Interviewer: What surface does the binder cover? The target is a 3'-5' exoribonuclease Rv2179c-like domain-containing protein from Burkholderiales.

Target sequence: MKHIMIDLETLGTRADSVILSLGAVKFDLTSGKIDDKGFYASISIDSNLDLGRRIQEDTLLWWLKQDIAAQSVFHEDKTTLAQALEDFSDWVGSDDYEVWSNGADFDIPMLAHAYAQIQMEAPWKFWASNCFRTYKKLPGAKAIAGTVPFSGVKHNALADAFHQAQVAQAIHAGVFGKIAADKNPFKPVKPKANQ

Starting minibinder, 86 residues: MQEIIEFILEKIEEGDEESYRDVVSVLYIVFINYKELGDYETFFRVVGFVAENVDKDSEDEVAFWKRVLKSPKFQGMIYEYEEAQQ

In silico complex, binder last:
Amino acid sequence: MKHIMIDLETLGTRADSVILSLGAVKFDLTSGKIDDKGFYASISIDSNLDLGRRIQEDTLLWWLKQDIAAQSVFHEDKTTLAQALEDFSDWVGSDDYEVWSNGADFDIPMLAHAYAQIQMEAPWKFWASNCFRTYKKLPGAKAIAGTVPFSGVKHNALADAFHQAQVAQAIHAGVFGKIAADKNPFKPVKPKANQ
Amino acid sequence: MQEIIEFILEKIEEGDEESYRDVVSVLYIVFINYKELGDYETFFRVVGFVAENVDKDSEDEVAFWKRVLKSPKFQGMIYEYEEAQQ
Repeated sequence: MKHIMIDLETLGTRADSVILSLGAVKFDLTSGKIDDKGFYASISIDSNLDLGRRIQEDTLLWWLKQDIAAQSVFHEDKTTLAQALEDFSDWVGSDDYEVWSNGADFDIPMLAHAYAQIQMEAPWKFWASNCFRTYKKLPGAKAIAGTVPFSGVKHNALADAFHQAQVAQAIHAGVFGKIAADKNPFKPVKPKANQ
Repeated sequence: MQEIIEFILEKIEEGDEESYRDVVSVLYIVFINYKELGDYETFFRVVGFVAENVDKDSEDEVAFWKRVLKSPKFQGMIYEYEEAQQ
């Protein structure tokens, strides 16, 4: 497997925000295989605060409005942020992976910021990231995404990562399967529609 | 592929920060697909085709495209290509 889908649950939307949990799944984009074990860590808020990570009020208040199932992250057994990152690096292993998040300007930079705070190298090449949000914008991708049912608890990092990996595989098959069959990608560009 | 190229050209014309991030991301996604086929050369021909269709009389589009080519992500794609040639 050459791809990892990453999802964070957080108390903010900044690179230095508190990370509540880290979910990830390994998957093969082209064959449709997905490793159903995955990685999950629920992370101590205090261990984030000890590193100067911040809580945003509007995000905290948003969590207070969620149903009990989504709030389970606050009641789970916790590890420290440093231990979660070490465990994630061990789970990734020594192979090179393409990493994904929804979007590339949120989960991946936040996780990279956390790695920098503990003076560890993140277990992916800095350019080897993919934006799942942009992937869904590709022509035809939104309709394909709508065909993939969600299972599990919404706002659970592992369940979200698993669903996003399934959607990425479906979009690849429907959008990029056609590209692999197109032996002449240099067709004339269609004229743009004028106002 | 044609639809994806048209998507990229539309974003270059729009020219905002979200469009910049979208273009860099889509180019990387296209790069991965050709990399998995072992066909880096066709990827760079796609990049060349986009470059040919940028409006050379638009300072904004030219600047946008130059910024994409200088992006850390695009430089990483070049690095991977050069490593694969060894």

Designer: Its second helix lies across a patch running from the target's acidic Glu98 and aromatic Trp127, past Asn130, Thr134 and Lys137, to hydrophobic Phe176 and Ile179. Its third helix meets the target's Phe186. These structures and binding outcomes, however reasonable, are computed rather than measured.

Interviewer: What happens with the binder's Asp22→Asn and Tyr34→Val, both in helix 2?

Designer: The variant is less likely to bind, by the model. Asp22 hydrogen-bonds to the target's Thr134 and forms a salt bridge with Lys137, while neutral Asn only grazes Thr134. Position 34 hardly reaches the target either way. The lost charge is a plausible cause, but the two changes cannot be separated.

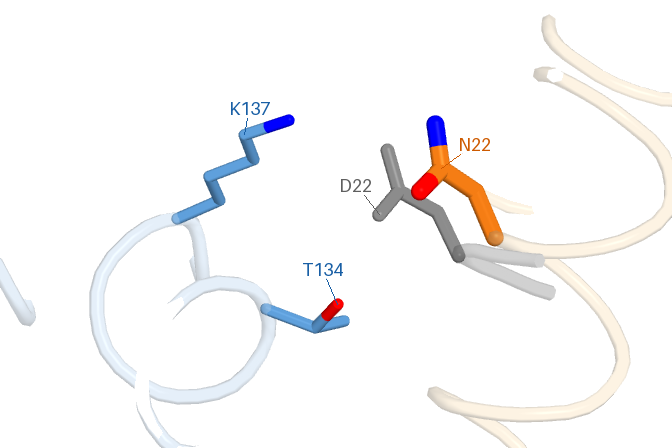
Asp22→Asn beside the target's Thr134 and Lys137, with the old side chain gray, the new one orange and target residues blue. Throughout, dashed lines are the polar contacts of just the one model drawn; the discussion ignores those that don't recur across predictions.

Interviewer: And Glu18→Asp, in the same helix?

Designer: Predicted binding is about the same, so the starting design remains the running best. The shorter acid loses the salt bridge to the target's Lys137, which suggests that this bridge is dispensable.

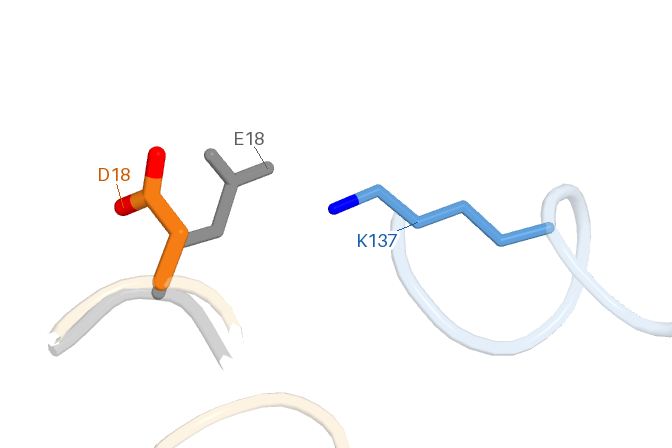
Glu18→Asp with the target's Lys137.

Interviewer: What about Ile29→Phe, midway along helix 2?

Designer: By the model, this variant is far more likely to bind, and it becomes the running best. Ile rests against the target's Tyr135 and Phe176. Phe keeps both and also reaches Asn130, Thr134 and Leu138. The broad ring probably fills space that Ile leaves open.

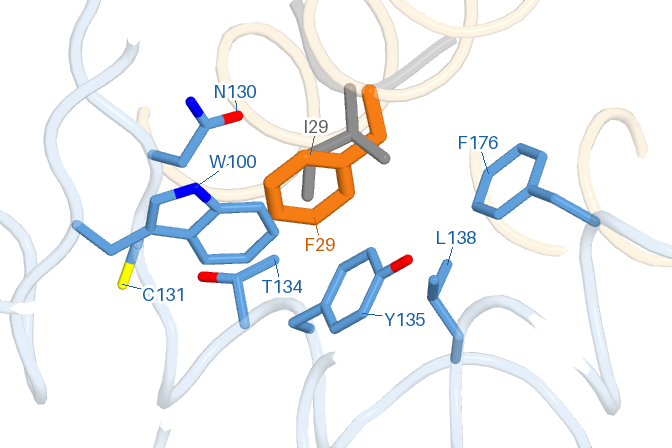
Ile29→Phe among target residues including Asn130, Thr134, Tyr135, Leu138 and Phe176.

Interviewer: Next door, Val30→Met?

Designer: The model makes that far less likely to bind, so Val stays. Both side chains only brush the target's Phe176, and the contacts don't explain the drop.

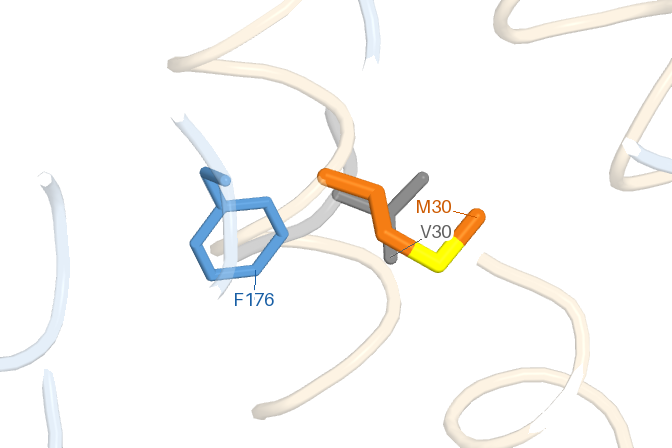
Val30→Met near the target's Phe176.

Interviewer: How does Tyr28→Arg fare?

Designer: It is more likely to bind, by the model, and joins Phe29 in the running best. Tyr hydrogen-bonds to the target's Glu98. Arg makes a salt bridge there and hydrogen-bonds to the backbone of Trp127, while still lying against Trp127 and Ala128. A long, positive side chain seems to suit this acidic spot, although the binder's Lys35 loses its own bridge to Glu98.

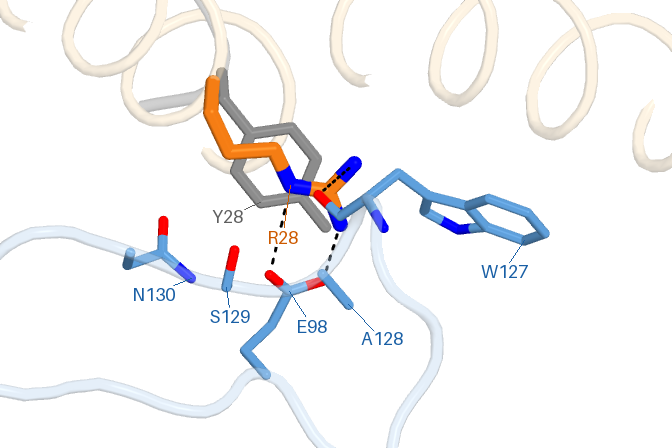
Tyr28→Arg with the target's Glu98 and Trp127 through Asn130.

Interviewer: And Val30→Ile?

Designer: The predicted chance of binding hardly moves, and Val is kept. Even with an extra carbon, the side chain only skims the target's Phe176.

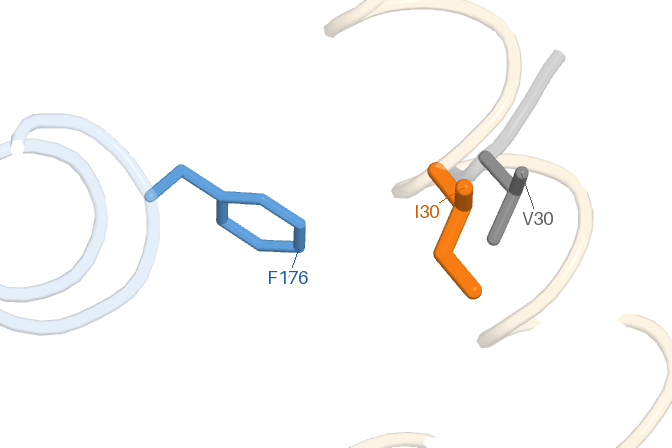
Val30→Ile near the target's Phe176.

Interviewer: What of Arg28→Glu together with Tyr34→Met?

Designer: That pair is far less likely to bind, by the model, and neither change is kept. Glu gives up the salt bridge to the target's Glu98 and the hydrogen bond to Trp127, and probably faces repulsion from Glu98. Met34 gains packing against the target's Phe176 and Ile179, but its own effect is unknown.

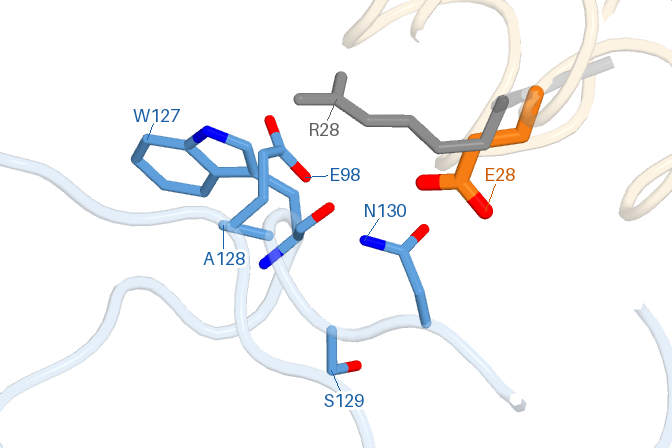
Arg28→Glu with the target's Glu98, Trp127, Ser129 and Asn130.

Interviewer: And Arg28→Leu alone?

Designer: This too is far less likely to bind in the model. Leu touches only the target's Asn130, and the binder's Glu80 loses its hydrogen bond to Trp127. Since Tyr and Arg both bond to the target's Glu98, and Glu and Leu do not, I infer that this position needs a long hydrogen-bond donor. Arg stays.

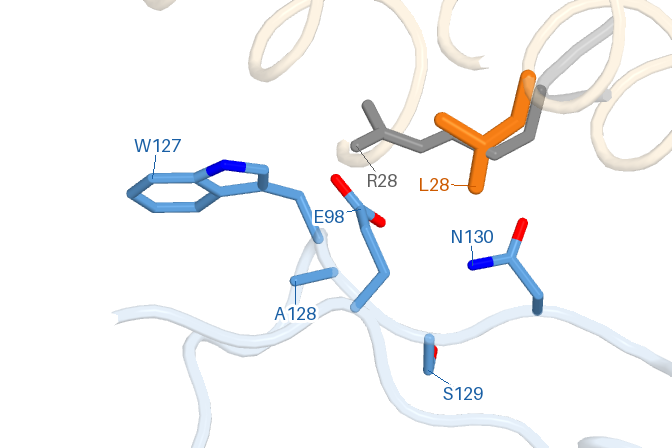
Arg28→Leu with the target's Glu98, Trp127 and Asn130.

Interviewer: What does Asp57→Thr do, in a binder loop?

Designer: It leaves predicted binding about level and is not carried forward. Neither residue makes lasting contact with the target.

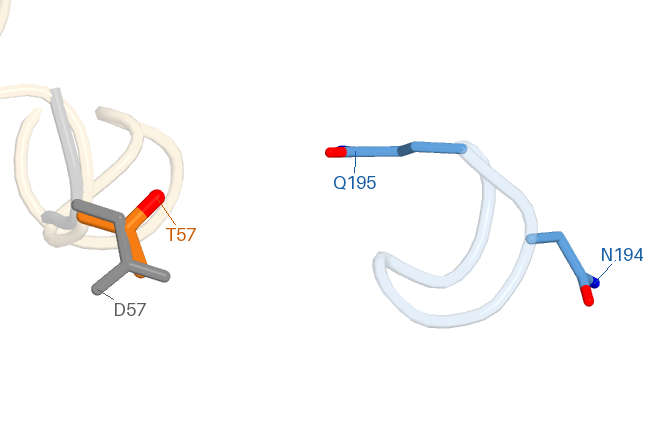
Asp57→Thr with the target's Asn194 and Gln195.

Interviewer: Back in helix 2, Glu18→Ile?

Designer: By the model, the variant is far less likely to bind, so Glu remains. The bridge to the target's Lys137 goes, the binder shifts position, and its Arg28 and Phe29 lose contact with the target's Ala128 and Leu138, respectively. Asp loses that bridge without a penalty, so the bridge alone is a poor explanation. Perhaps the position needs to stay polar or acidic.

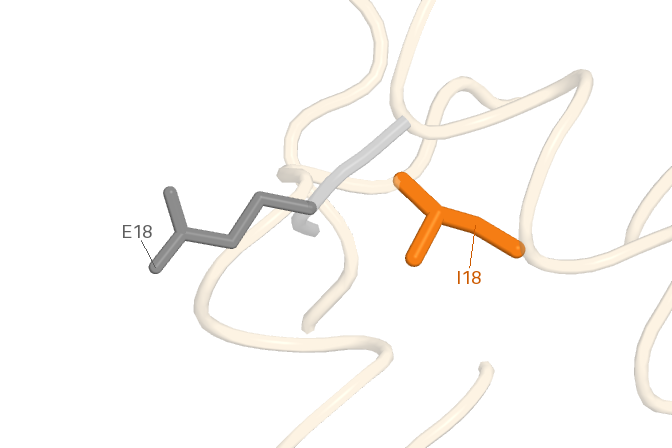
Glu18→Ile, with the old binder laid onto the new pose and no target residue near enough to draw.

Interviewer: How about Ser25→Gln with Asn33→Tyr, on the same helix?

Designer: Together they make the design more likely to bind, by the model, and both enter the running best. Ser25 touches only the target's Thr134, whereas the longer Gln also hydrogen-bonds to Asn130 and the backbone of Cys131. Asn33 rests on the target's Phe176, and Tyr spreads over His172 and Ile179 as well, though the binder's Phe29 loses contact with Leu138 and Phe176. An amide at a polar spot and a ring at a largely hydrophobic one both make sense, but neither can take the credit alone.

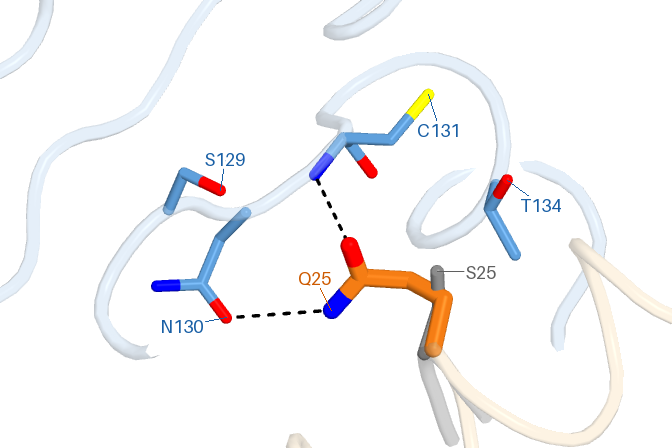
Ser25→Gln with the target's Ser129, Asn130, Cys131 and Thr134.

Interviewer: Then Tyr33→Phe?

Designer: The model finds it about as likely to bind, so Tyr stays. Phe covers the target's His172, Phe176 and Ile179 just as Tyr does, and adds Ala180. The hydroxyl appears unnecessary.

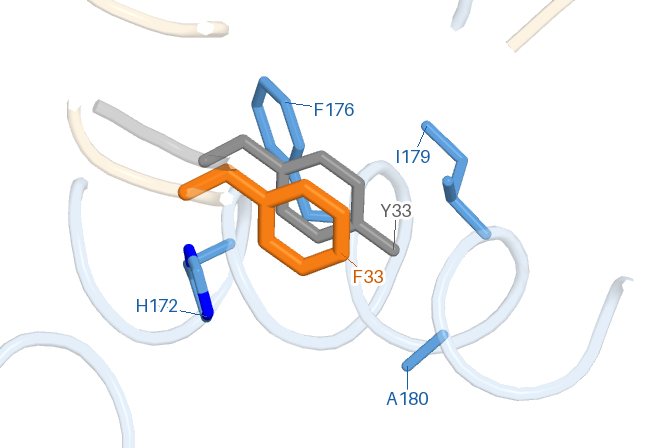
Tyr33→Phe against the target's His172, Phe176, Ile179 and Ala180.

Interviewer: And Val30→Phe with Pro72→Val, in helix 5?

Designer: There is no clear difference in predicted binding, and neither is adopted. Phe30 now packs against the target's Phe176, which Val30 only grazes, while position 72 touches the target's Phe126 as either Pro or Val. An added contact need not bring a gain, though one change could mask the other.

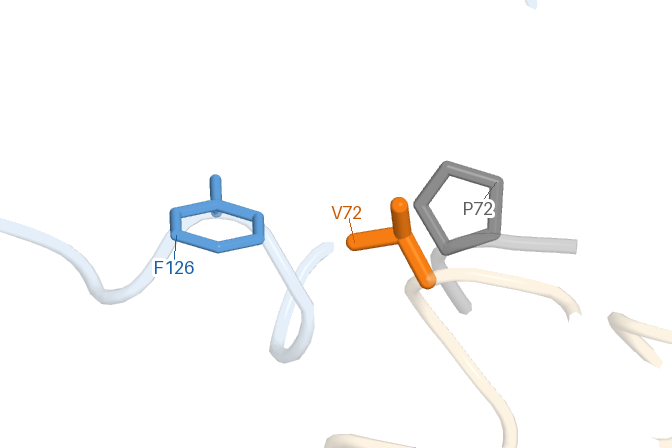
Pro72→Val beside the target's Phe126.

Interviewer: What about Val30→Leu?

Designer: Its predicted prospects match those of the running best, which is retained. Leu, like Val, hardly reaches the target's Phe176. With Ile and Leu both tolerated, size alone seems unlikely to explain the result for Met.

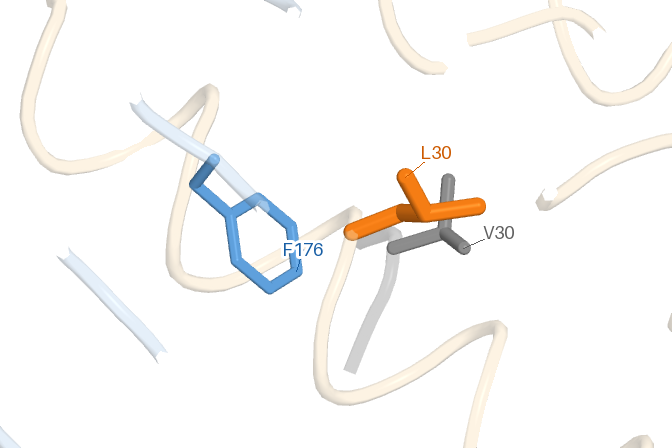
Val30→Leu near the target's Phe176.

Interviewer: In helix 3, Phe49→Trp?

Designer: It is about equally likely to bind, by the model, and Phe is kept. Phe sits against the target's Phe186 and Val189, while the larger ring holds only Phe186. Either aromatic seems adequate.

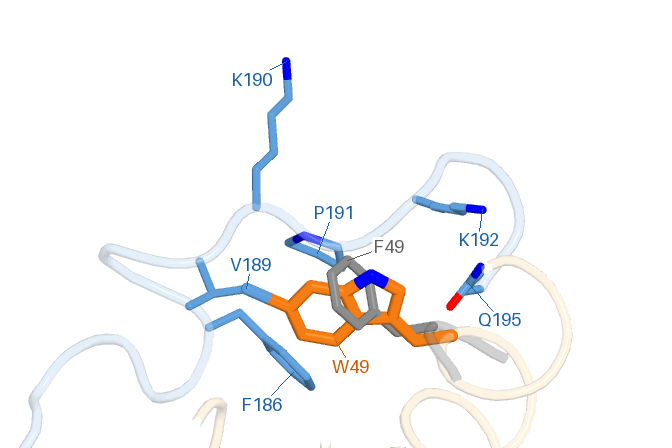
Phe49→Trp with target residues including Phe186 and Val189.

Interviewer: And Asp39→Glu, in the loop before that helix?

Designer: Predicted binding is essentially unchanged, and Asp stays. Neither the shorter nor the longer acid finds a steady partner on the target.

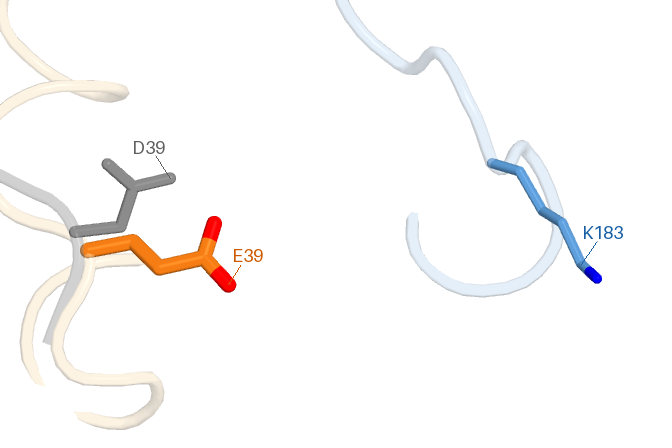
Asp39→Glu with the target's Lys183.

Interviewer: Which design comes out best overall?

Designer: The one carrying Ser25→Gln, Tyr28→Arg, Ile29→Phe and Asn33→Tyr. By the model it is far more likely to bind than the start, and its interface is predicted with confidence.

Final sequence: MQEIIEFILEKIEEGDEESYRDVVQVLRFVFIYYKELGDYETFFRVVGFVAENVDKDSEDEVAFWKRVLKSPKFQGMIYEYEEAQQ

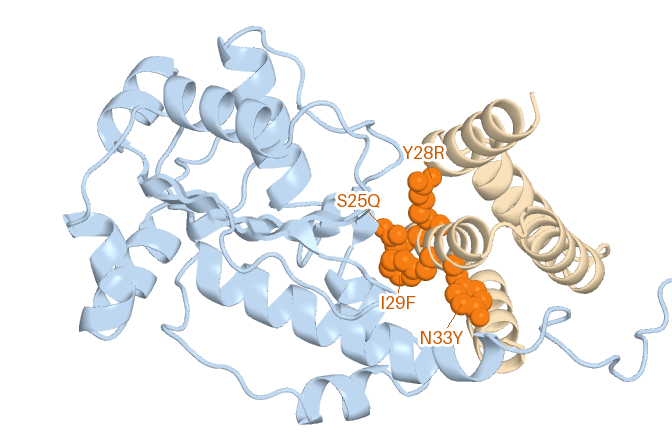
The whole final complex, with the target pale blue, the binder pale orange and side chains that differ from the start as orange spheres.

Interviewer: So what does this target want from a binder?

Designer: The predictions favor an interface centered on helix 2. They favor Phe at binder position 29, against the target's Trp100, Asn130, Thr134 and Tyr135, and Arg at 28, reaching Glu98 and the Trp127 backbone. As a pair, they favor Gln at 25, bonding to the target's Asn130 and Cys131, and a ring at 33, either Tyr or Phe, over His172, Phe176 and Ile179. Acids at binder positions 18 and 22 are worth keeping near the target's Lys137, as is an aromatic at 49 against Phe186.

They disfavor Leu at 28, Ile at 18 and Met at 30. Glu at 28 and Asn at 22 also look risky, though each appears only alongside another change. The swaps at loop positions 39 and 57, which lack steady target contact, offer no predicted gain.